Designing a nanobody against a cyanobacterial TY-Chap protein

The target is a TY-Chap central domain-containing protein from Cyanobacteriota: MNPPPLPNLHDRVAEILRRSGVPYLEQDGAFFVDRGTTRVTVLLCTWNQYSVVRIYAPVASHFVRVDETLTRFLACENNRVLFGKFSLDMEARCIWFEHALLGDFLDADELLVALESVAAIADEYDEPIAAMSGGERFSD

The starting binder is a nanobody of 114 residues: QVQLVESGGGLVQVGGSLRLSCVVSGSVAIIDIIGWYRQAPGKRREMVADINFFGKAHYAGSVKGRFTISRDNAKKTSYLQMNNVKPEDTGVYYCRLITRDSYWGQGTQVTVSS

In silico complex, binder last:
């Protein structure tokens, strides 16, 4: 049984977002930030004894082609990006861009930099990755 | 704890209609994609239809034009309207919730009889 998220972390994330002026929606303990047609989700959870902030955005769905062009592109971009990673989810046939932070010592810059990276990269690369994979952007 | 509860399955005659519902409850914050899969005896589970948060739907070729998927984000519910059903539509229909993590319902039986 997973322990519940810490209420203090939720309040901390909400305070950071509010003070930053970033528009967001809050629902069921999660936060949502839109960038263009991309919606970034901020989830709060636990991993072992740590509280964790998971930041992720959908990039593509319903991909039908996983070839060297796509896999090399994802691997090379993961080598280049500083905050985040592309994830190839074969079961869901989705490609995500995501980053995780420890919540116990979260400061504003840690959250806001990671949030910007996920939002910008997912929004920038959703169209070319959808094309490479024979999939679709979520907004399509 | 996330729960997916399917309803609306049962016996339906060839050419008839049936509407399935999937209600999502629990501490799931967002539903990126919600969908329906089916499994006939001795066959692999296959995608039937799914619909993302923006309302974009996808259908398996075998059901396109006959089935319609929809979702109500406020109620965390998906509906699968099955029209002009055929014997090959017989199987257990599963609701699937795709977030960064995936969740499955327990399934509801649909049996198409002649």

The site spans several target strands and their neighbouring loops. The binder's CDR1 lies against the target's aromatic F32, Y56, W96 and F138. CDR2 meets target R39, H62 and the loop from E136 to D140, while CDR3 reaches a charged patch formed by target R54, D89, E91 and E98. Residues are numbered sequentially along each chain, without an antibody numbering scheme, and every substitution is in the binder. All structures and binding effects here are computed, and only experiments could confirm them.

Each candidate is made from, and compared with, the current lead, which is initially the starting binder.

Problem 1. Would you expect I30N to destabilise the binder–target complex?

Solution. No, the complex is predicted to be stabilised. In CDR1, I30 rests against target F32. Asparagine keeps that contact and adds a hydrogen bond to target R39, which suggests that a small polar side chain suits this partly polar surface. Elsewhere, binder K56 gains a salt bridge to target E136, although binder D32 lets go of target Y56 and W96. This candidate becomes the current lead.

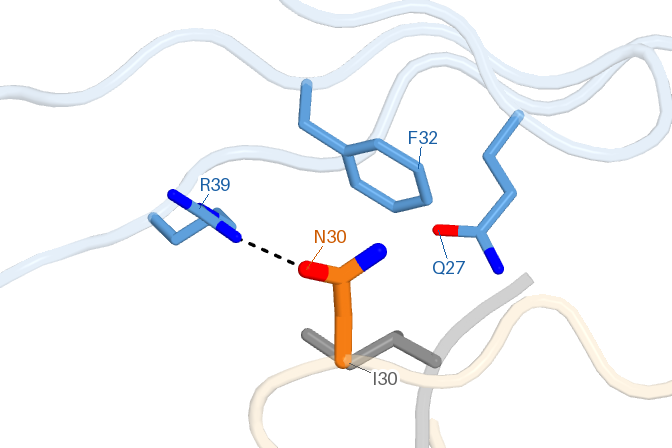
I30N beside target Q27, F32 and R39, with the old binder laid onto the new pose, the old side chain gray, the new one orange and target residues blue. Throughout, dashed lines are the polar contacts of just the one model drawn; only those that persist from model to model count as bonds in the text.

Problem 2. What does R100V/D101P do to binding?

Solution. It greatly weakens predicted binding. These CDR3 residues form two salt bridges, R100 with target E98 and D101 with target R54. Valine still touches target Y56 and W96, and its backbone hydrogen-bonds to target R54, but both bridges vanish and the binder shifts. Lost charge pairing is a likely cause, and proline may also constrain the loop.

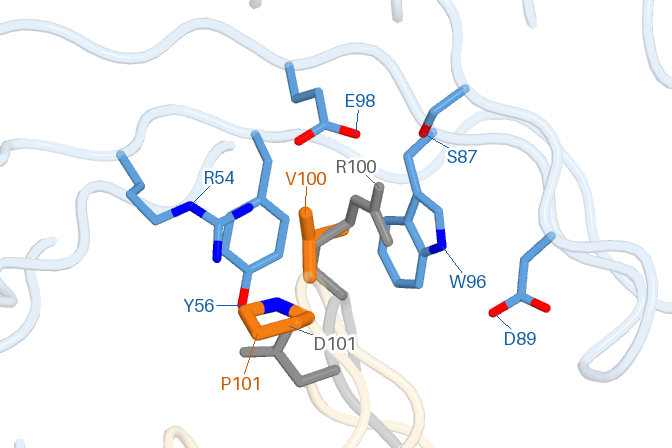
R100V/D101P among target R54, Y56, W96 and E98.

Problem 3. Can F54Y be regarded as beneficial for engagement of the target?

Solution. No, it is predicted to be inconsequential. In CDR2, F54 lies against target S139. Tyrosine keeps this contact, reaches target F138 and hydrogen-bonds to the backbone of target T37. Losses elsewhere, including binder I31's contact with target R39, may offset those gains. The current lead is retained.

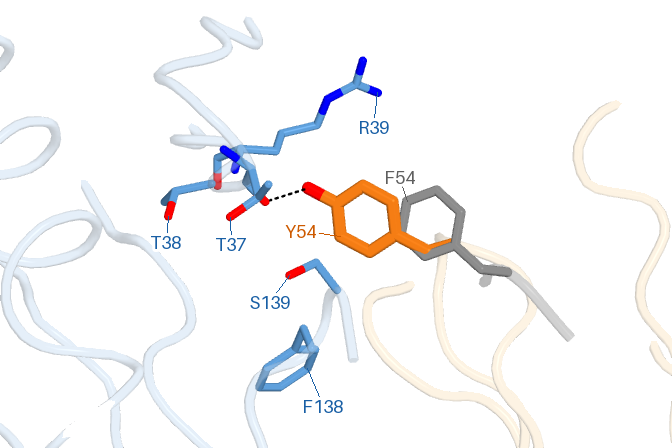
F54Y near target T37, R39, F138 and S139.

Problem 4. Would you expect D101M to destabilise the complex?

Solution. Yes, the complex is computed to be less stable. Uncharged methionine hardly reaches target R54, with which D101 forms a salt bridge. No other contact changes, so the bridge appears worth keeping, and aspartate stays.

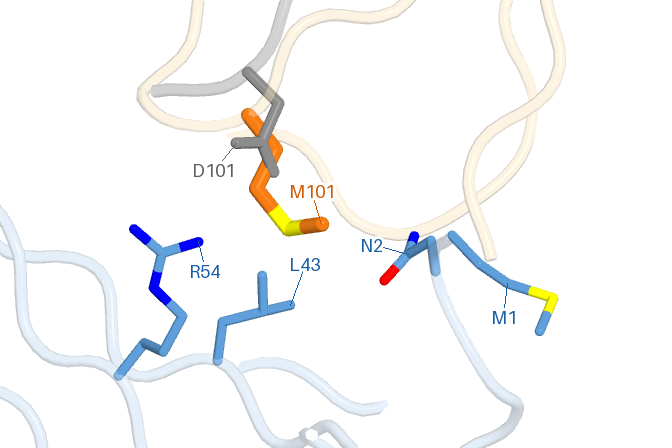
D101M with target M1, N2, L43 and R54.

Problem 5. What does I31N/S102H do to binding?

Solution. Nothing notable; predicted binding holds steady. In CDR1, I31 leans on target R39, whereas asparagine bonds to that residue's backbone and touches target P58. In CDR3, S102 only grazes target E91 and A92, while histidine sits against both and hydrogen-bonds to target D89 and E91. The new bonds may merely repay the cost of taking polar groups out of water. Neither substitution is kept.

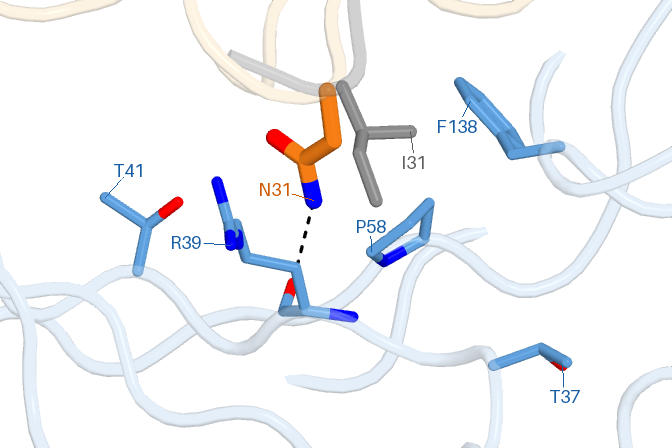
I31N with target T37, R39, T41 and P58.

Problem 6. Can F54Y/T99Q be regarded as beneficial for engagement of the target?

Solution. Yes, it is predicted to be beneficial. Y54 rests on target S139 as phenylalanine does, and Q99 in CDR3, like threonine, only skims target Y56 and W96. Since F54Y alone is neutral, T99Q seems to matter, by itself or together with tyrosine, though its contacts do not show how. A new hydrogen bond from binder N30 to target T41 may contribute, even as the framework's K76 loses its salt bridge to target D28. Both substitutions join the current lead.

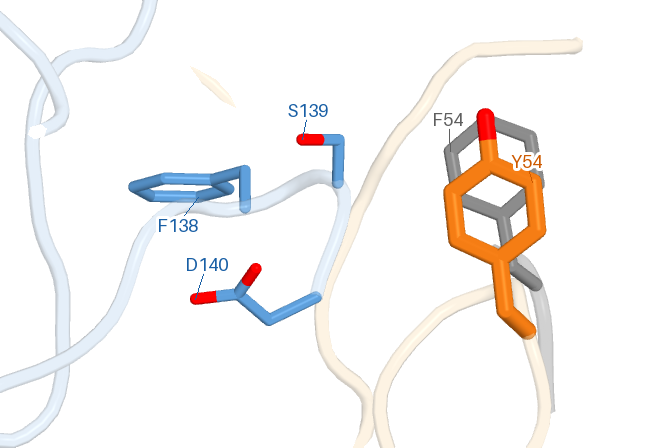
F54Y alongside target F138, S139 and D140.

Problem 7. Would you expect V28S to destabilise the complex?

Solution. No, the modelled complex is stabilised. Valine and serine both touch target F32 from this CDR1 position, so the extra hydrophobic bulk seems unnecessary. Binder K76 regains its salt bridge to target D28, while binder I31 leaves target F138. Perhaps the smaller residue lets the loop settle more favourably. V28S is carried forward.

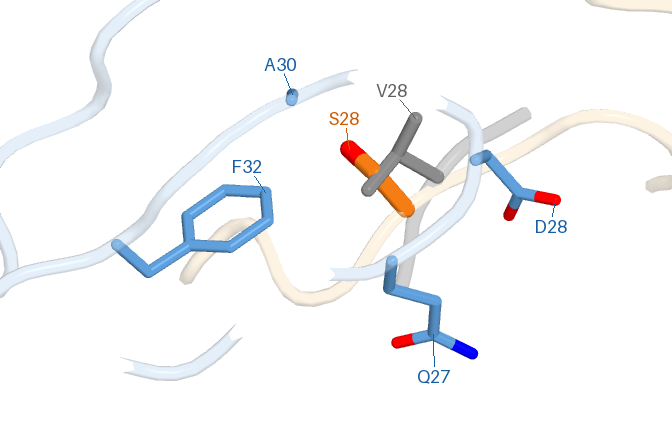
V28S near target Q27, D28, A30 and F32.

Problem 8. What does N30Q/H58F do to binding?

Solution. It is predicted to weaken binding. In the current lead, N30 hydrogen-bonds to target T41 and Y56, and H58 in CDR2 to target H62 and E136. The longer glutamine lies against target F32 instead, and phenylalanine touches histidine's partners but cannot hydrogen-bond to them. The binder also shifts. The missing bonds plausibly explain the decline, though neither substitution can be singled out.

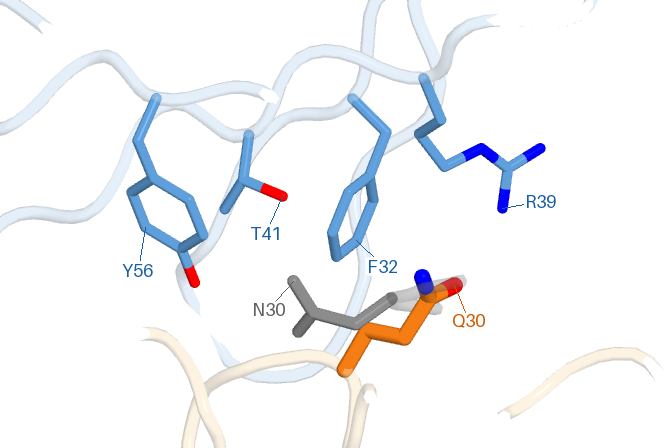
N30Q with target F32, R39, T41 and Y56.

Problem 9. Can Y54K be regarded as beneficial for engagement of the target?

Solution. No, its computed effect is detrimental. Y54 now lies across target F138 and S139. Lysine stays against the serine and bonds to its backbone but loses the phenylalanine, and binder K56 parts from target D140. A flexible, charged chain seems a poor replacement for an aromatic ring here.

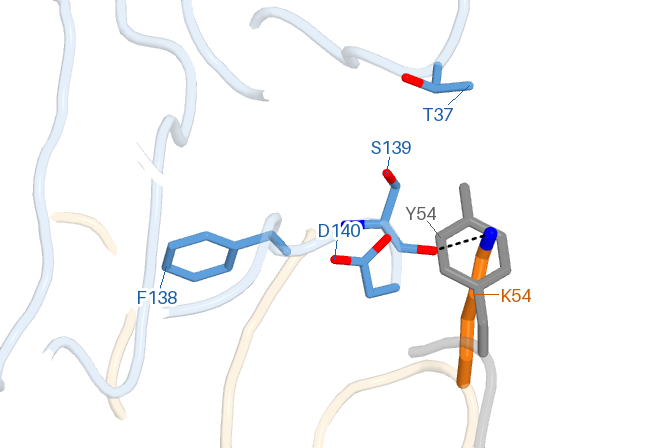
Y54K beside target T37, F138, S139 and D140.

Problem 10. Would you expect D50H to destabilise the complex?

Solution. Yes, the complex is predicted to be severely destabilised. D50 in CDR2 sits against target H62 and hydrogen-bonds to it. Histidine gives this up for a faint touch on target A92, and binder N30 loses its bond to target Y56. A short carboxylate probably complements the target's histidine in a way that a bulkier ring cannot.

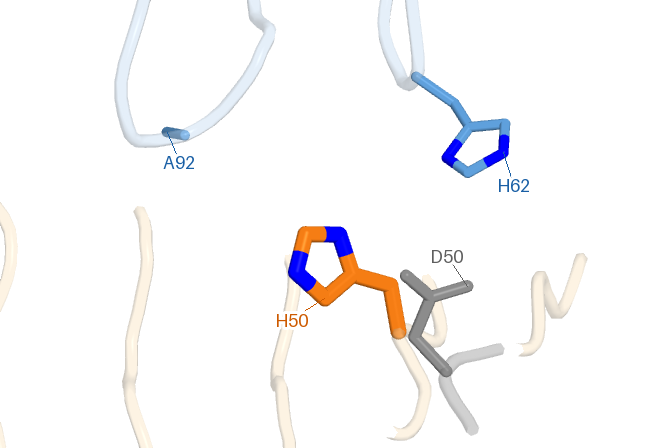
D50H with target H62 and A92.

Problem 11. What does I31M do to binding?

Solution. It weakens modelled binding. I31 rests on target R39, but the more flexible methionine finds no lasting partner. Binder D32 gains contacts, while binder D50, K56 and R100 each lose some packing. Asparagine, tolerated here alongside S102H, still engages target R39, so keeping that contact may matter more than being hydrophobic.

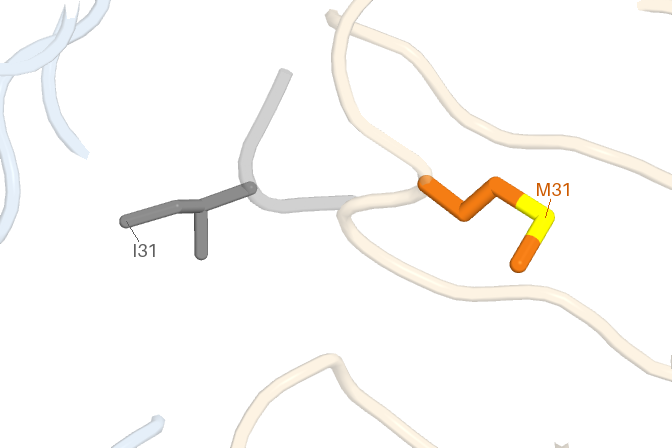
I31M with the old binder laid onto the new pose and no target residue near enough to draw.

Problem 12. Can I33L be regarded as beneficial for engagement of the target?

Solution. No, it is expected to be detrimental. Leucine preserves this CDR1 residue's contact with target F138 and adds one with target H62, so the contacts do not explain the result. Isoleucine branches closer to the backbone, and that shape may fit better.

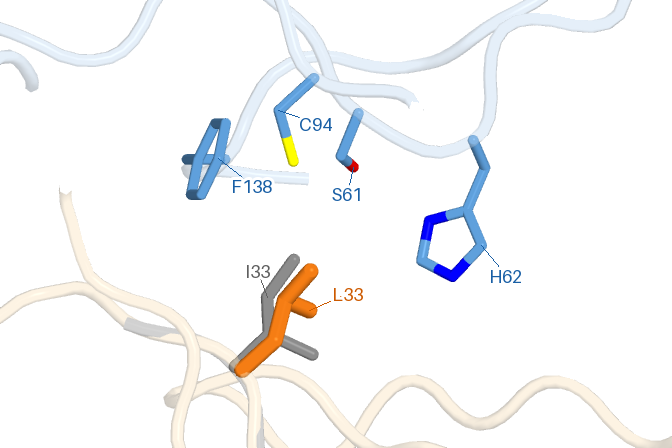
I33L among target S61, H62, C94 and F138.

Problem 13. Would you expect I33F/S102Y to destabilise the complex?

Solution. Yes, a large loss of stability is predicted. In the current lead, I33 touches target F138 and S102 scarcely reaches target A92. With both enlarged to aromatic residues, the binder cannot be placed reliably, leaving no new contacts to interpret. Crowding at position 33 would be consistent with the I33L result, but either substitution could be responsible.

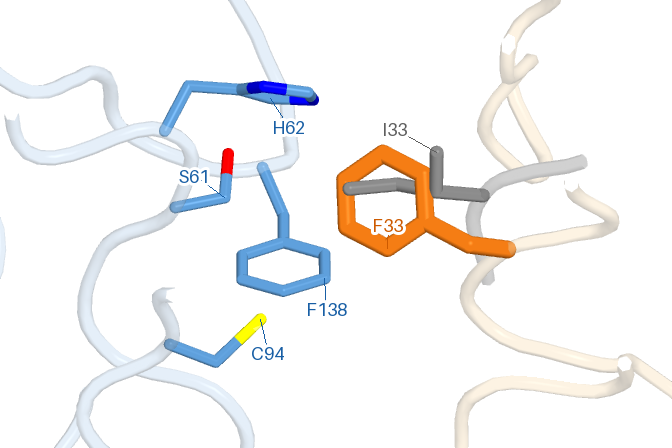
I33F with target S61, H62, C94 and F138.

Problem 14. What does N30Y/D101E do to binding?

Solution. It sharply weakens predicted binding. Tyrosine keeps N30's hydrogen bond to target Y56 and spreads over target A30, F32 and T41, but no longer bonds to the threonine. Binder I31 and D50 also lose packing, despite gains elsewhere. Glutamate preserves D101's salt bridge to target R54. The bulk at position 30 is therefore a plausible cause, although the longer acid is not tested alone.

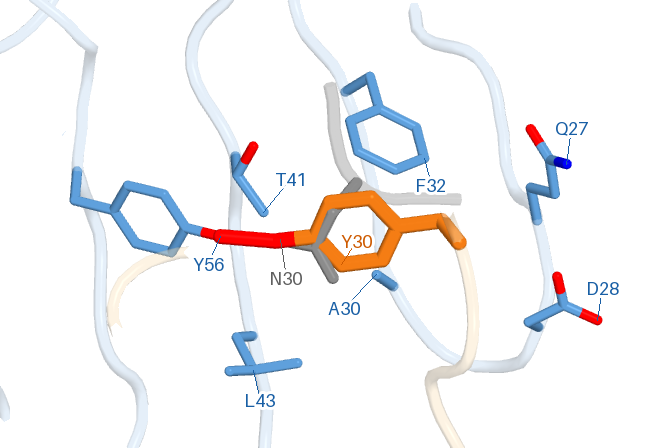
N30Y near target A30, F32, T41 and Y56, with the old binder laid onto the new pose.

Problem 15. Can Y54S be regarded as beneficial for engagement of the target?

Solution. No, it is predicted to be detrimental. Serine hydrogen-bonds to the backbone of target S139 but gives up the ring's packing against target F138 and S139. As with lysine, a backbone bond apparently cannot make up for the aromatic surface.

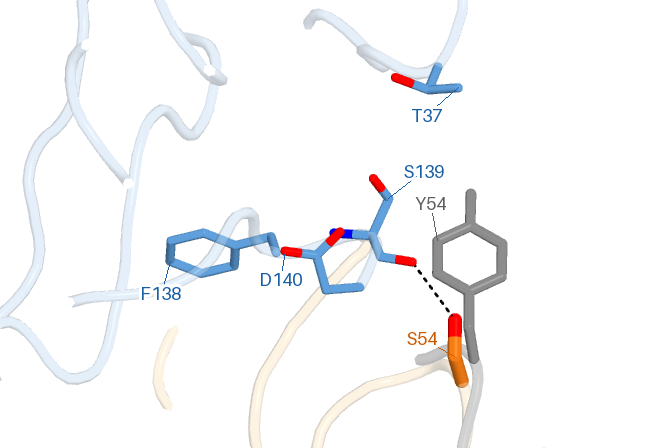
Y54S beside target T37, F138, S139 and D140.

Problem 16. Would you expect N52L/K56H to destabilise the complex?

Solution. Yes, the modelled complex is destabilised. In CDR2, leucine trades N52's hydrogen bond to the backbone of target D140 for packing against target E136, F138 and D140. Histidine replaces K56's salt bridge to target E136 with a hydrogen bond and loses lysine's packing. This acidic loop probably prefers a polar donor and a full positive charge, though the two effects cannot be separated.

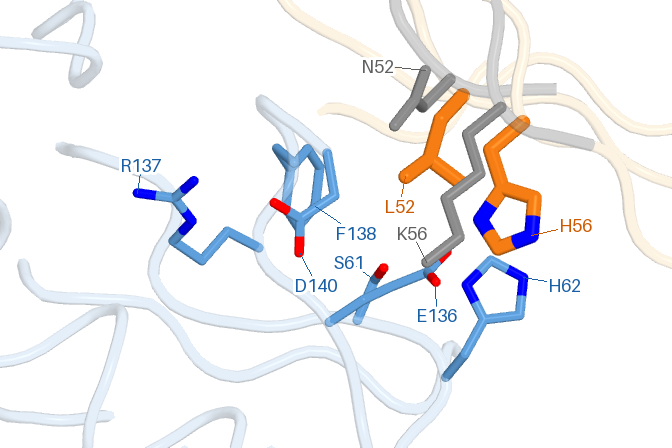
N52L/K56H with target H62, E136, F138 and D140.

Problem 17. What does R100L do to binding?

Solution. It weakens computed binding. R100 sits near the similarly charged target R54, and leucine removes that repulsion while still touching target Y56, W96 and E98. However, the salt bridge to target E98 disappears, the binder shifts, and its N30, I31 and D50 lose contacts. Arginine's charge seems to earn more than it costs, in keeping with R100V/D101P.

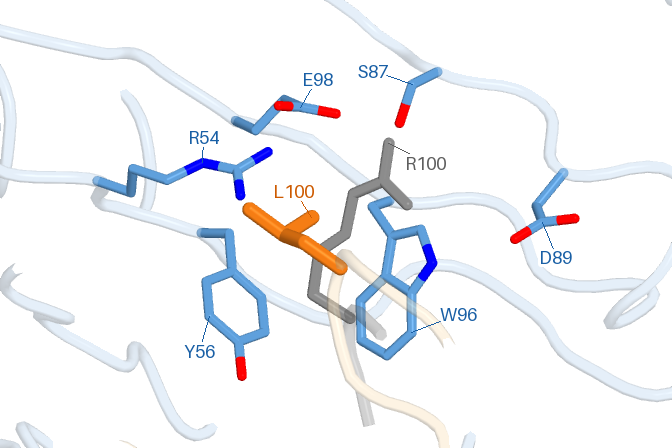
R100L among target R54, Y56, W96 and E98.

Problem 18. Can G26D/S27V be regarded as beneficial for engagement of the target?

Solution. No, the predicted effect is detrimental. Both original CDR1 residues only brush target D28. Valine does likewise, and aspartate makes no stable contact. Yet the binder moves: its D32 engages target Y56 and W96, while its N30 loses the bond to target T41 and its I31 and D50 lose packing. A changed loop shape or repulsion from target D28 could be the cause. The current lead stands.

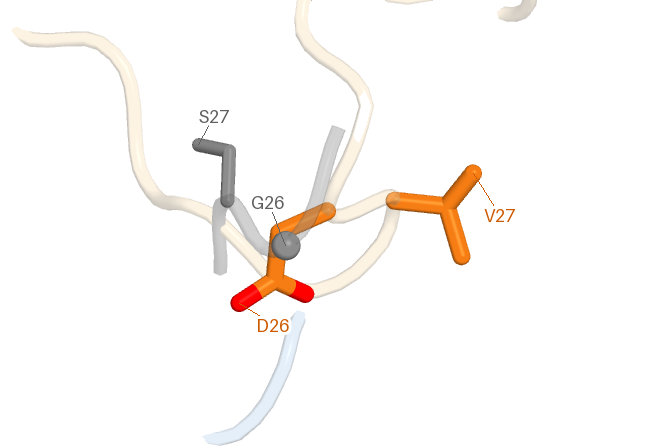
G26D/S27V with the old binder laid onto the new pose and no target residue near enough to draw.

The best design overall is the candidate from Problem 7, which carries V28S/I30N/F54Y/T99Q. Its interface is modelled with confidence, and it is predicted to bind far better than the starting nanobody.

Its sequence is: QVQLVESGGGLVQVGGSLRLSCVVSGSSANIDIIGWYRQAPGKRREMVADINFYGKAHYAGSVKGRFTISRDNAKKTSYLQMNNVKPEDTGVYYCRLIQRDSYWGQGTQVTVSS

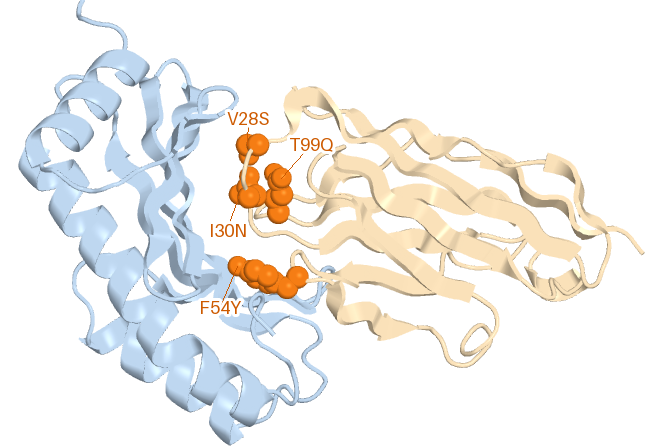
The whole final complex, with the target pale blue, the binder pale orange and the side chains that differ from the start shown as orange spheres.

Against this target, the predictions favour an interface shared among all three binder loops. In CDR1, they favour a small serine at 28 beside target F32, asparagine at 30 bonding to target T41 and Y56, a residue at 31 that stays on target R39, and isoleucine at 33 against target F138. In CDR2, they favour aspartate at 50 facing target H62 and an aromatic ring at 54. Paired substitutions also suggest keeping binder N52, K56 and H58 as polar partners for the target's acidic loop. In CDR3, R100 and D101 supply opposite charges for target E98 and R54, while Q99 is favoured alongside binder Y54 for reasons that remain unclear.

The changes to avoid, by these predictions, are exchanging salt bridges or hydrogen bonds for hydrophobic contact, removing the ring at binder position 54, and adding bulk or altering shape at binder positions 30, 33 and 50.